A tyrosine with a leucine one helical turn away marks a site on bacterial ribonuclease HII, an enzyme that cleaves RNA in RNA-DNA hybrids. Here an 81-residue helical minibinder is varied against that site. All structures and binding effects below are computed predictions, not measurements.

Target sequence: MLNVQGSLFLNEEIADFDANIPLSSVVGLDEAGRGCLAGPVVAAAVILPNDFMAEGLDDSKKLSEKQRSHLESILRKEALYRGVGIAYPKEIDAINILQASFLAMHRALAGVGATKSLELWVDGNRFKPFGNLRHRCIIQGDSRCTSIAAASILAKQYRDQLMRGAAKQFPNYGWDKNKGYPTKVHREAIITHGITSYHRRSFRLKN

Starting binder: NEDEEKHQEFNEEFMDLQFEFFQALFMEQESGEEQEKKIEKLREELQELIDEIEAYMEKLDNPDYKKFLKLMVEQMKELLQ

This is the structural model for those sequences.
């Protein structure tokens, strides 16, 4: 049964998934920006203390910007370890978006320095193994697992900040709002103004 | 252990520099000349961190931490481009 708030019952979802594994033994892992026409894919990895509690933690896409920013500040203060990994458009073009997402995740894990004593909980259904670490792919894990929800927030917030900054340098593509996703505004701007170095040339950019 | 502690030092420095680099590039600069000077300083700090990590990696025996640091350095070098 989902909680009465629909998306705030993360501790019970963790208990439902695997109640015997403490938070500090888990690396939560998620990425943001996979479907975008422009900008990097960003992944985050996080290890939380066993007593971690943050009301309102949920899938980053369901939260308001204010809620995500608040939760990001809590996570920056209270996470035991954090890592961020980025795969840039030229890397996405060179190895494709699936492999680039794995690269970003591996870079995030490298920042954390995850070793054999930890288990990786990865959002989604696919992951390229990282060394000898055990992993579990958890579909919709960002709404079912505290650690994955935390990683989701960190990845989303970092990538959104990058795209808002890029919008100042390239103001005609609507990136301050669309974050590089294939909106009508974004596609029309590509036709009118061309592509930038932030665009993923391997993607279908002109619908 | 010493390898873990050193790794966390490098990661914290990298995360701080990456965040500052991002802020300098995109979000809060009011003067182009001031922005350019800050970015150049940050590029120098990133290069110094890369050099320090690569020197440490030459002496590091643990293959996991060497792999971690190699990926971290790759990410820094992409940021400098």
């Amino acid at each position: 049964m989902l909680n009465v708030q629909g998306s705030l019952f993360l501790n019970e979802e963790i208990a439902d998934f695997d109640a015997n594994i403490p938070l500090s033994s888990v690396v939560g892992l998620d990425e943001a920006g996979r479907g975008c026409l422009a900008g990097p894919v960003v992944a985050a990895a996080v290890i939380l203390p066993n007593d971690f509690m943050a009301e309102g933690l949920d899938d980053s896409k369901k939260l308001s910007e204010k809620q995500r920013s608040h939760l990001e500040s809590i996570l920056r203060k209270e996470a035991l370890y954090r890592g961020v990994g980025i795969a840039y458009p030229k890397e996405i073009d060179a190895i494709n978006i699936l492999q680039a997402s794995f690269l970003a995740m591996h870079r995030a894990l490298a920042g954390v320095g995850a070793t054999k004593s930890l288990e990786l909980w990865v959002d989604g259904n696919r992951f390229k193994p990282f060394g000898n670490l055990r992993h579990r792919c958890i579909i919709q894990g960002d709404s079912r697992c505290t650690s994955i929800a935390a990683a989701s927030i960190l990845a989303k917030q970092y990538r959104d900040q990058l795209m808002r900054g890029a919008a100042k340098q390239f103001p005609n593509y609507g990136w301050d709002k669309n974050k590089g996703y294939p909106t009508k505004v974004h596609r029309e701007a590509i036709i009118t103004h061309g592509i930038t170095s932030y665009h993923r040339r391997s993607f279908r950019l002109k619908n | 252990n010493e390898d873990e502690e050193k790794h966390q030092e490098f990661n914290e420095e990298f995360m701080d520099l990456q965040f500052e680099f991002f802020q300098a590039l995109f979000m809060e600069q009011e003067s182009g000349e001031e922005q350019e000077k800050k970015i150049e300083k940050l590029r120098e700090e990133l290069q110094e961190l890369i050099d320090e990590i690569e020197a440490y990696m030459e002496k590091l025996d643990n293959p996991d931490y060497k792999k971690f640091l190699k990926l971290m350095v790759e990410q820094m070098k992409e940021l400098l481009q």

Binder helix 1 runs from H7, near target G113, to F22 and F26, near target L162 and A166. On binder helix 3, F68 and L71 rest against target A110 and F130. Each design is made from and compared with the template, the best binder so far.

## Design 1: position 72

M to W at position 72 is predicted to weaken affinity. Methionine only grazes target A110 and G111, whereas tryptophan presses against both. Meanwhile, binder Q8 loses its contacts with target Y81 and V112, suggesting that the bulky ring disturbs the seating of helix 1. The template stays.

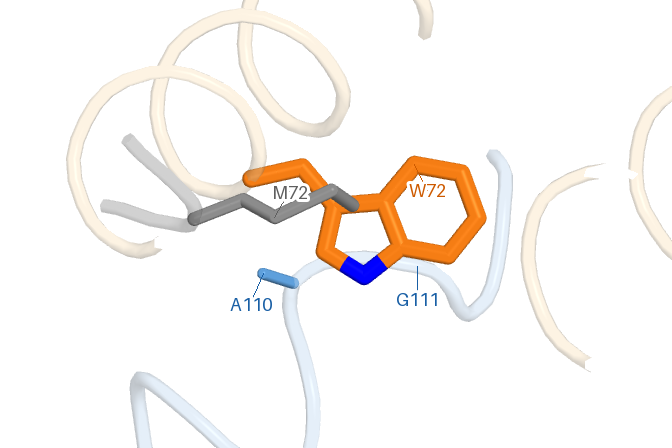
M to W at position 72 beside target A110 and G111, with the old side chain gray, the new orange and the target blue. Here and below, any dashes link polar atoms that lie close in one sampled model; a bond that most other predictions lack is treated as absent in the text.

## Design 2: positions 11, 27, 65 and 68

N to L at position 11, M to Q at 27, Y to E at 65 and F to V at 68: a far worse predicted binder. No reliable pose emerges. Leucine cannot make the side-chain hydrogen bonds from binder N11 to the backbone of target R82 and G111, although any of the changes could be responsible. None is kept.

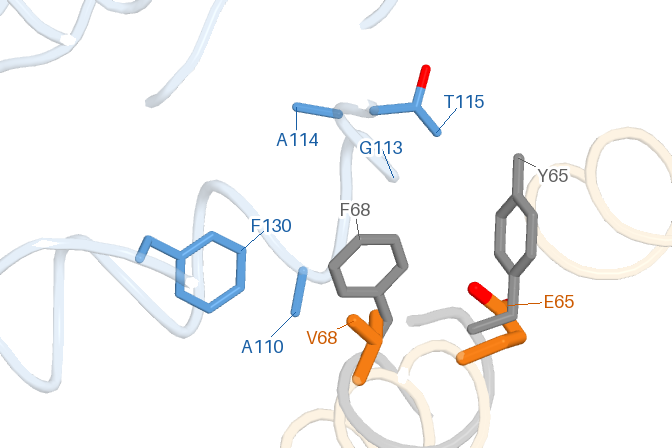
F to V at position 68 and Y to E at 65, overlaid on the earlier pose near target A110, T115 and F130.

## Design 3: position 22

With F to D at position 22, the binder is expected to bind more avidly. Phenylalanine simply lies against target L162. Aspartate retains that contact and hydrogen-bonds to target Y88 and Y158, whose hydroxyl groups probably suit a carboxylate better than a nonpolar ring. This design becomes the template.

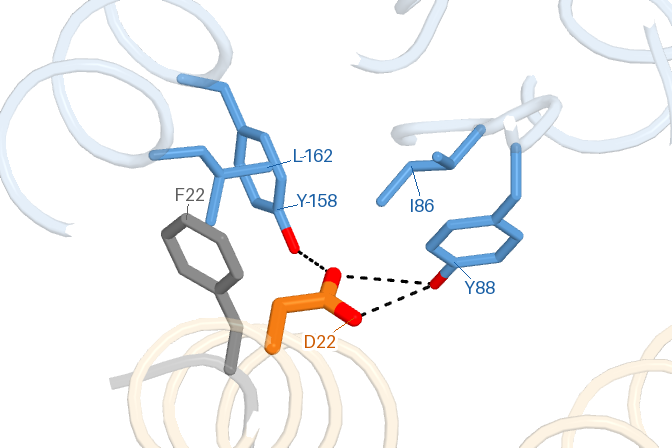
F to D at position 22 near target Y88, Y158 and L162, with the old binder overlaid on the new pose.

## Design 4: positions 7, 27, 29 and 68

Together, H to R at position 7, M to E at 27, Q to T at 29 and F to A at 68 improve predicted affinity. Binder R7 trades histidine's bonds to the backbone of target A110 and G111 for one to G113, and leans on target Y81. Binder E27 forms a salt bridge with target K168, which methionine only brushes.

The binder's loop residue T29 makes no lasting contact, and A68 retains only target G113 among phenylalanine's partners. The contributions cannot be separated, and all four changes enter the template.

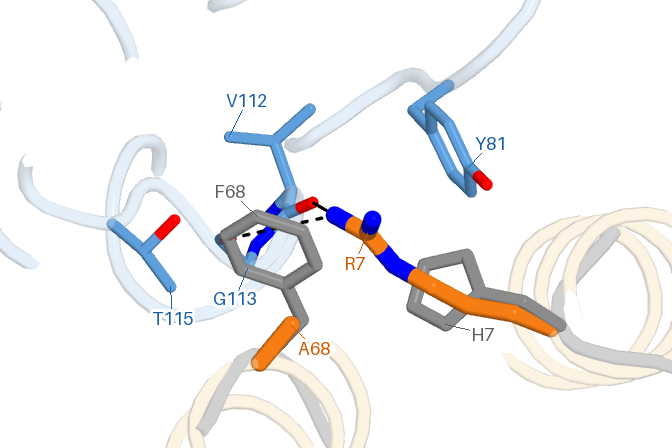
H to R at position 7 and F to A at 68 near target Y81 and G113, overlaid in the new pose.

## Design 5: positions 8, 18, 67 and 78

Q to Y at position 8, Q to W at 18, K to S at 67 and E to W at 78: a much poorer binder, by prediction. Binder W18 spreads across target V84, I86, Y158, Q161 and L162, and Y8 still meets target Y81, but the pose moves. Position 18 loses its hydrogen bond to target V84, 67 its contact with T115, and 78 its salt bridge with R107. The added aromatic surface apparently fails to compensate, and the template stands.

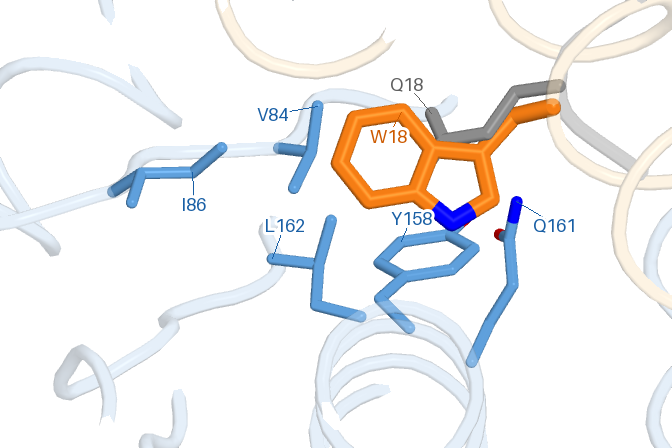
Q to W at position 18 near target V84, Y158 and Q161, overlaid in the new pose.

## Design 6: positions 26 and 72

With F to G at position 26 and M to H at 72, modelled binding is far weaker. Glycine removes the ring lying against target P40, Y88 and L162, histidine settles against target A110 and G111, and the binder shifts. Lost hydrophobic packing is a plausible cause, though histidine may contribute. Both changes are dropped.

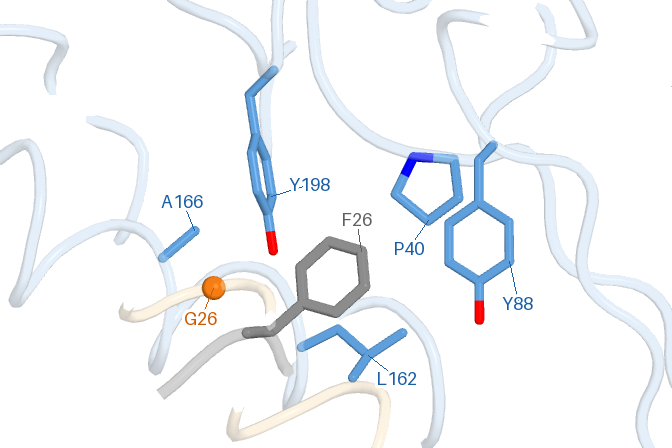
F to G at position 26 among target P40, Y88, L162 and Y198.

## Design 7: positions 23 and 27

Q to L at position 23 with E to Y at 27 leaves predicted affinity about as it is. Either residue at 23 only skims target Q161 and L162. Tyrosine replaces the salt bridge to target K168 with packing and a hydrogen bond, perhaps an even exchange. The template is retained.

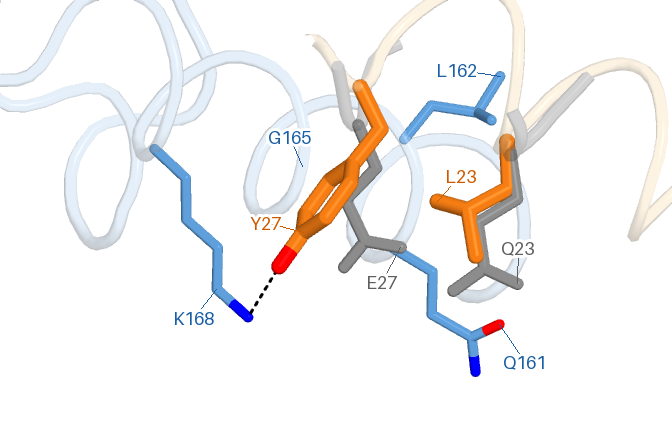
E to Y at position 27 and Q to L at 23 near target Q161, L162 and K168.

## Design 8: positions 11, 15, 22 and 26

N to L at position 11, M to H at 15, D to S at 22 and F to R at 26: a far worse computed binder. It cannot be placed with confidence. In the template, these residues span helix 1, with N11 and M15 on target R82, D22 on Y158 and F26 on P40. Disturbing them together probably removes too much support, and the design is discarded.

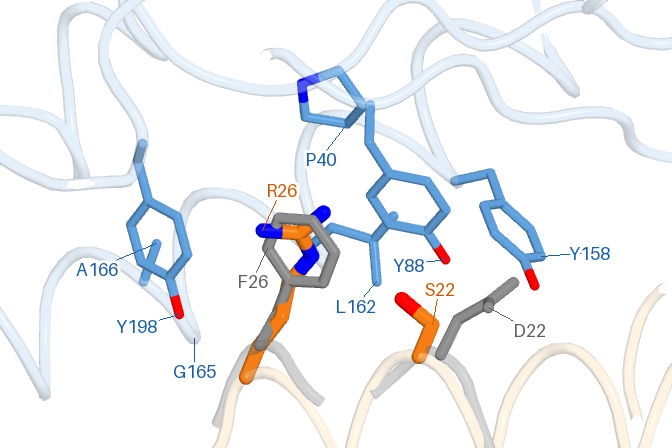
F to R at position 26 and D to S at 22, overlaid on the earlier pose near target P40, Y88 and Y158.

## Design 9: positions 35 and 64

With Q to I at position 35 and D to E at 64, the binder is predicted to hold the target more tightly. Aspartate hardly reaches target T115, while glutamate, one methylene longer, hydrogen-bonds to it and lies against target K116. Reach is a likely explanation, although position 35, on helix 2 and without steady target contact before or after, could act indirectly. Binder D22 loses its bond to target Y88. Both changes join the template.

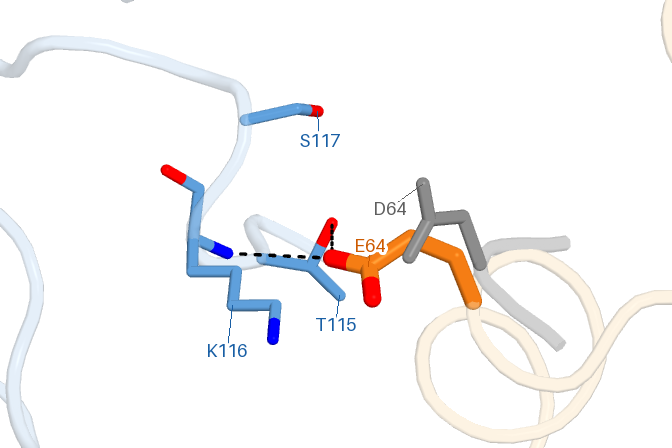
D to E at position 64 beside target T115, K116 and S117.

## Design 10: position 23

Q to L at position 23, now alone, leaves computed affinity essentially unchanged. Contact moves from target Q161 to L162, suggesting that either a polar or a nonpolar side chain can find a partner here. The template keeps glutamine.

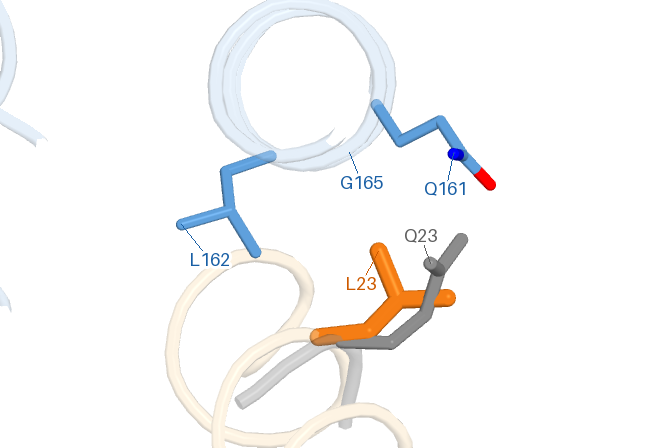
Q to L at position 23 beside target Q161, L162 and G165.

## Design 11: positions 12 and 26

E to D at position 12 and F to M at 26: a much worse predicted binder. Position 12, previously free, gains a salt bridge with target R82, but methionine gives up target P40 and L162. The pose shifts, and binder R7 and Q8 lose their packing against target Y81. One new ion pair seemingly cannot offset these losses. Neither change is kept.

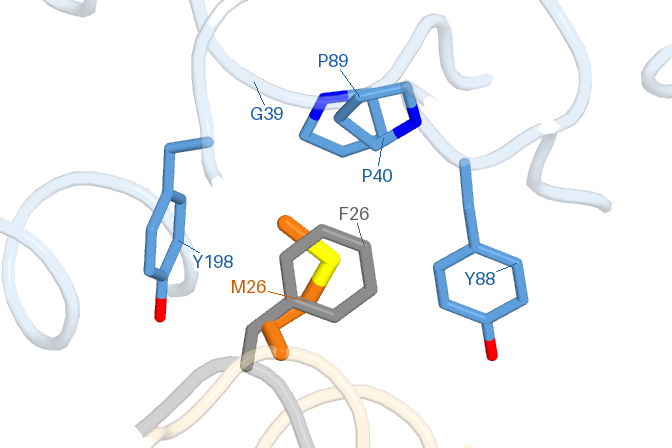
F to M at position 26 near target P40, Y88 and Y198, overlaid in the new pose.

## Design 12: position 37

With K to A at position 37, the binder is expected to bind much as before. Neither side chain at this helix 2 position steadily touches the target, which fits the outcome. The template stays.

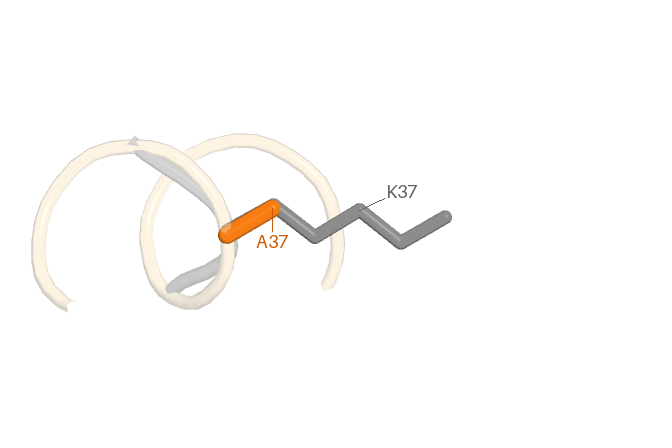
K to A at position 37, with no target residue close enough to draw.

## Design 13: positions 8 and 23

Q to K at position 8 and Q to L at 23: no appreciable change in predicted binding. Lysine sits more loosely than glutamine against target L80 and Y81, and leucine again finds target L162. The close packing at position 8 thus appears dispensable here. The template is unaltered.

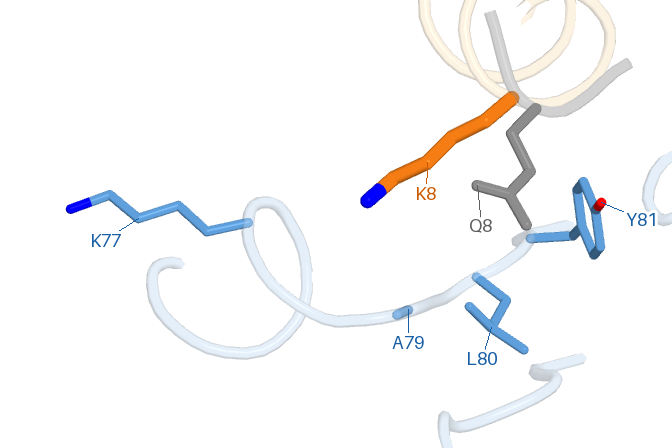
Q to K at position 8 near target K77, L80 and Y81.

## Design 14: positions 23 and 26

With Q to L at position 23 and F to M at 26, the binder is predicted to bind less avidly. Methionine retains target L162 and Y198 but loses P40 and Y88. Because the leucine change is neutral alone, methionine is the likely cause: a flexible chain seems to cover this patch less fully than a broad ring. The template keeps both original residues.

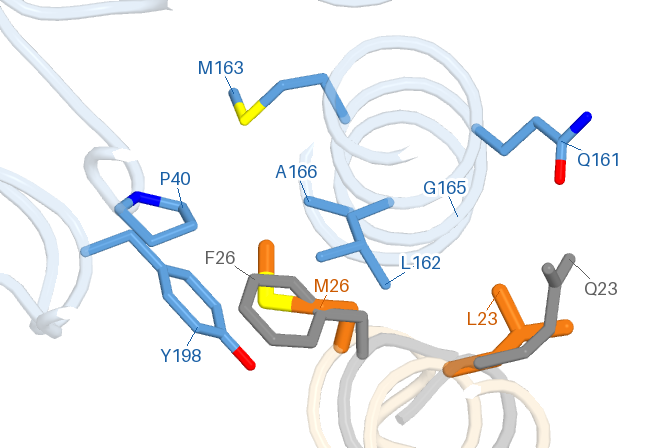
F to M at position 26 and Q to L at 23 near target P40, L162 and Y198.

## Design 15: position 19

F to G at position 19 leaves modelled affinity about the same. Phenylalanine rests on target Y158 and Q161, whereas glycine scarcely reaches Y158. Binder Q23 gains a hydrogen bond to the backbone of target Q161, which may compensate, or the ring may simply contribute little. The change is not carried forward.

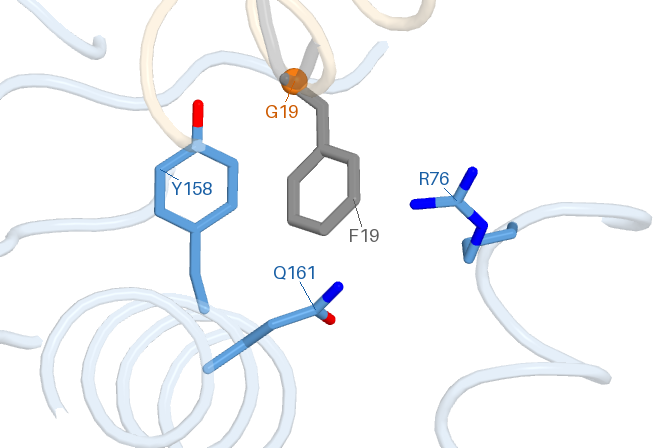
F to G at position 19 near target R76, Y158 and Q161.

## Design 16: positions 8 and 72

Q to L at position 8 and M to G at 72: a far weaker binder in the prediction. Leucine only brushes target L80 and Y81, while glycine preserves the main-chain bond to target A110. Farther away, binder F26 loses its backbone bonds to target A166 and Q169. The local contacts hardly explain so large a drop, though glycine may destabilize helix 3. The template stands.

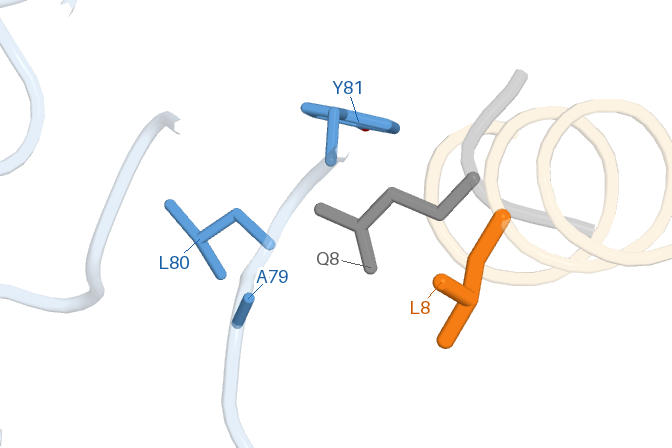
Q to L at position 8 near target A79, L80 and Y81.

## What the target asks of a binder

Design 9 is the best overall and is predicted to bind far better than the starting binder. It carries the changes of designs 3, 4 and 9.

Final sequence: NEDEEKRQEFNEEFMDLQFEFDQALFEETESGEEIEKKIEKLREELQELIDEIEAYMEKLDNPEYKKALKLMVEQMKELLQ

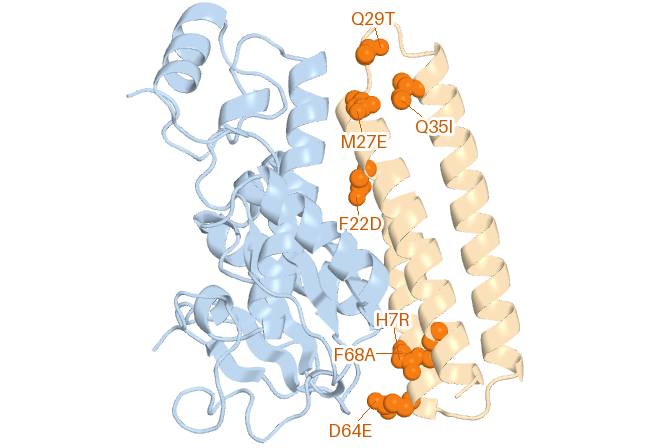
The final complex, with the target pale blue, the binder pale orange and side chains that differ from the start as orange spheres.

The predictions favor an interface carried by binder helices 1 and 3. The clearest preferences are aspartate at 22, accepting a hydrogen bond from target Y158, and phenylalanine at 26, covering target P40, Y88, L162 and Y198. At 72, methionine fares better than tryptophan, and designs containing histidine or glycine there also do poorly.

With less certainty, since the evidence comes from combined changes, they favor asparagine at 11 to bond with the target backbone, arginine at 7 against target Y81, and glutamates at 27, 64 and 78 facing target K168, T115 and R107, respectively. Lysine at 8, glycine at 19, leucine at 23, tyrosine at 27 and alanine at 37 or 68 appear tolerated. The predictions argue against removing the ring at 26, greatly changing the size of residue 72, or trading several polar contacts for bulk at once.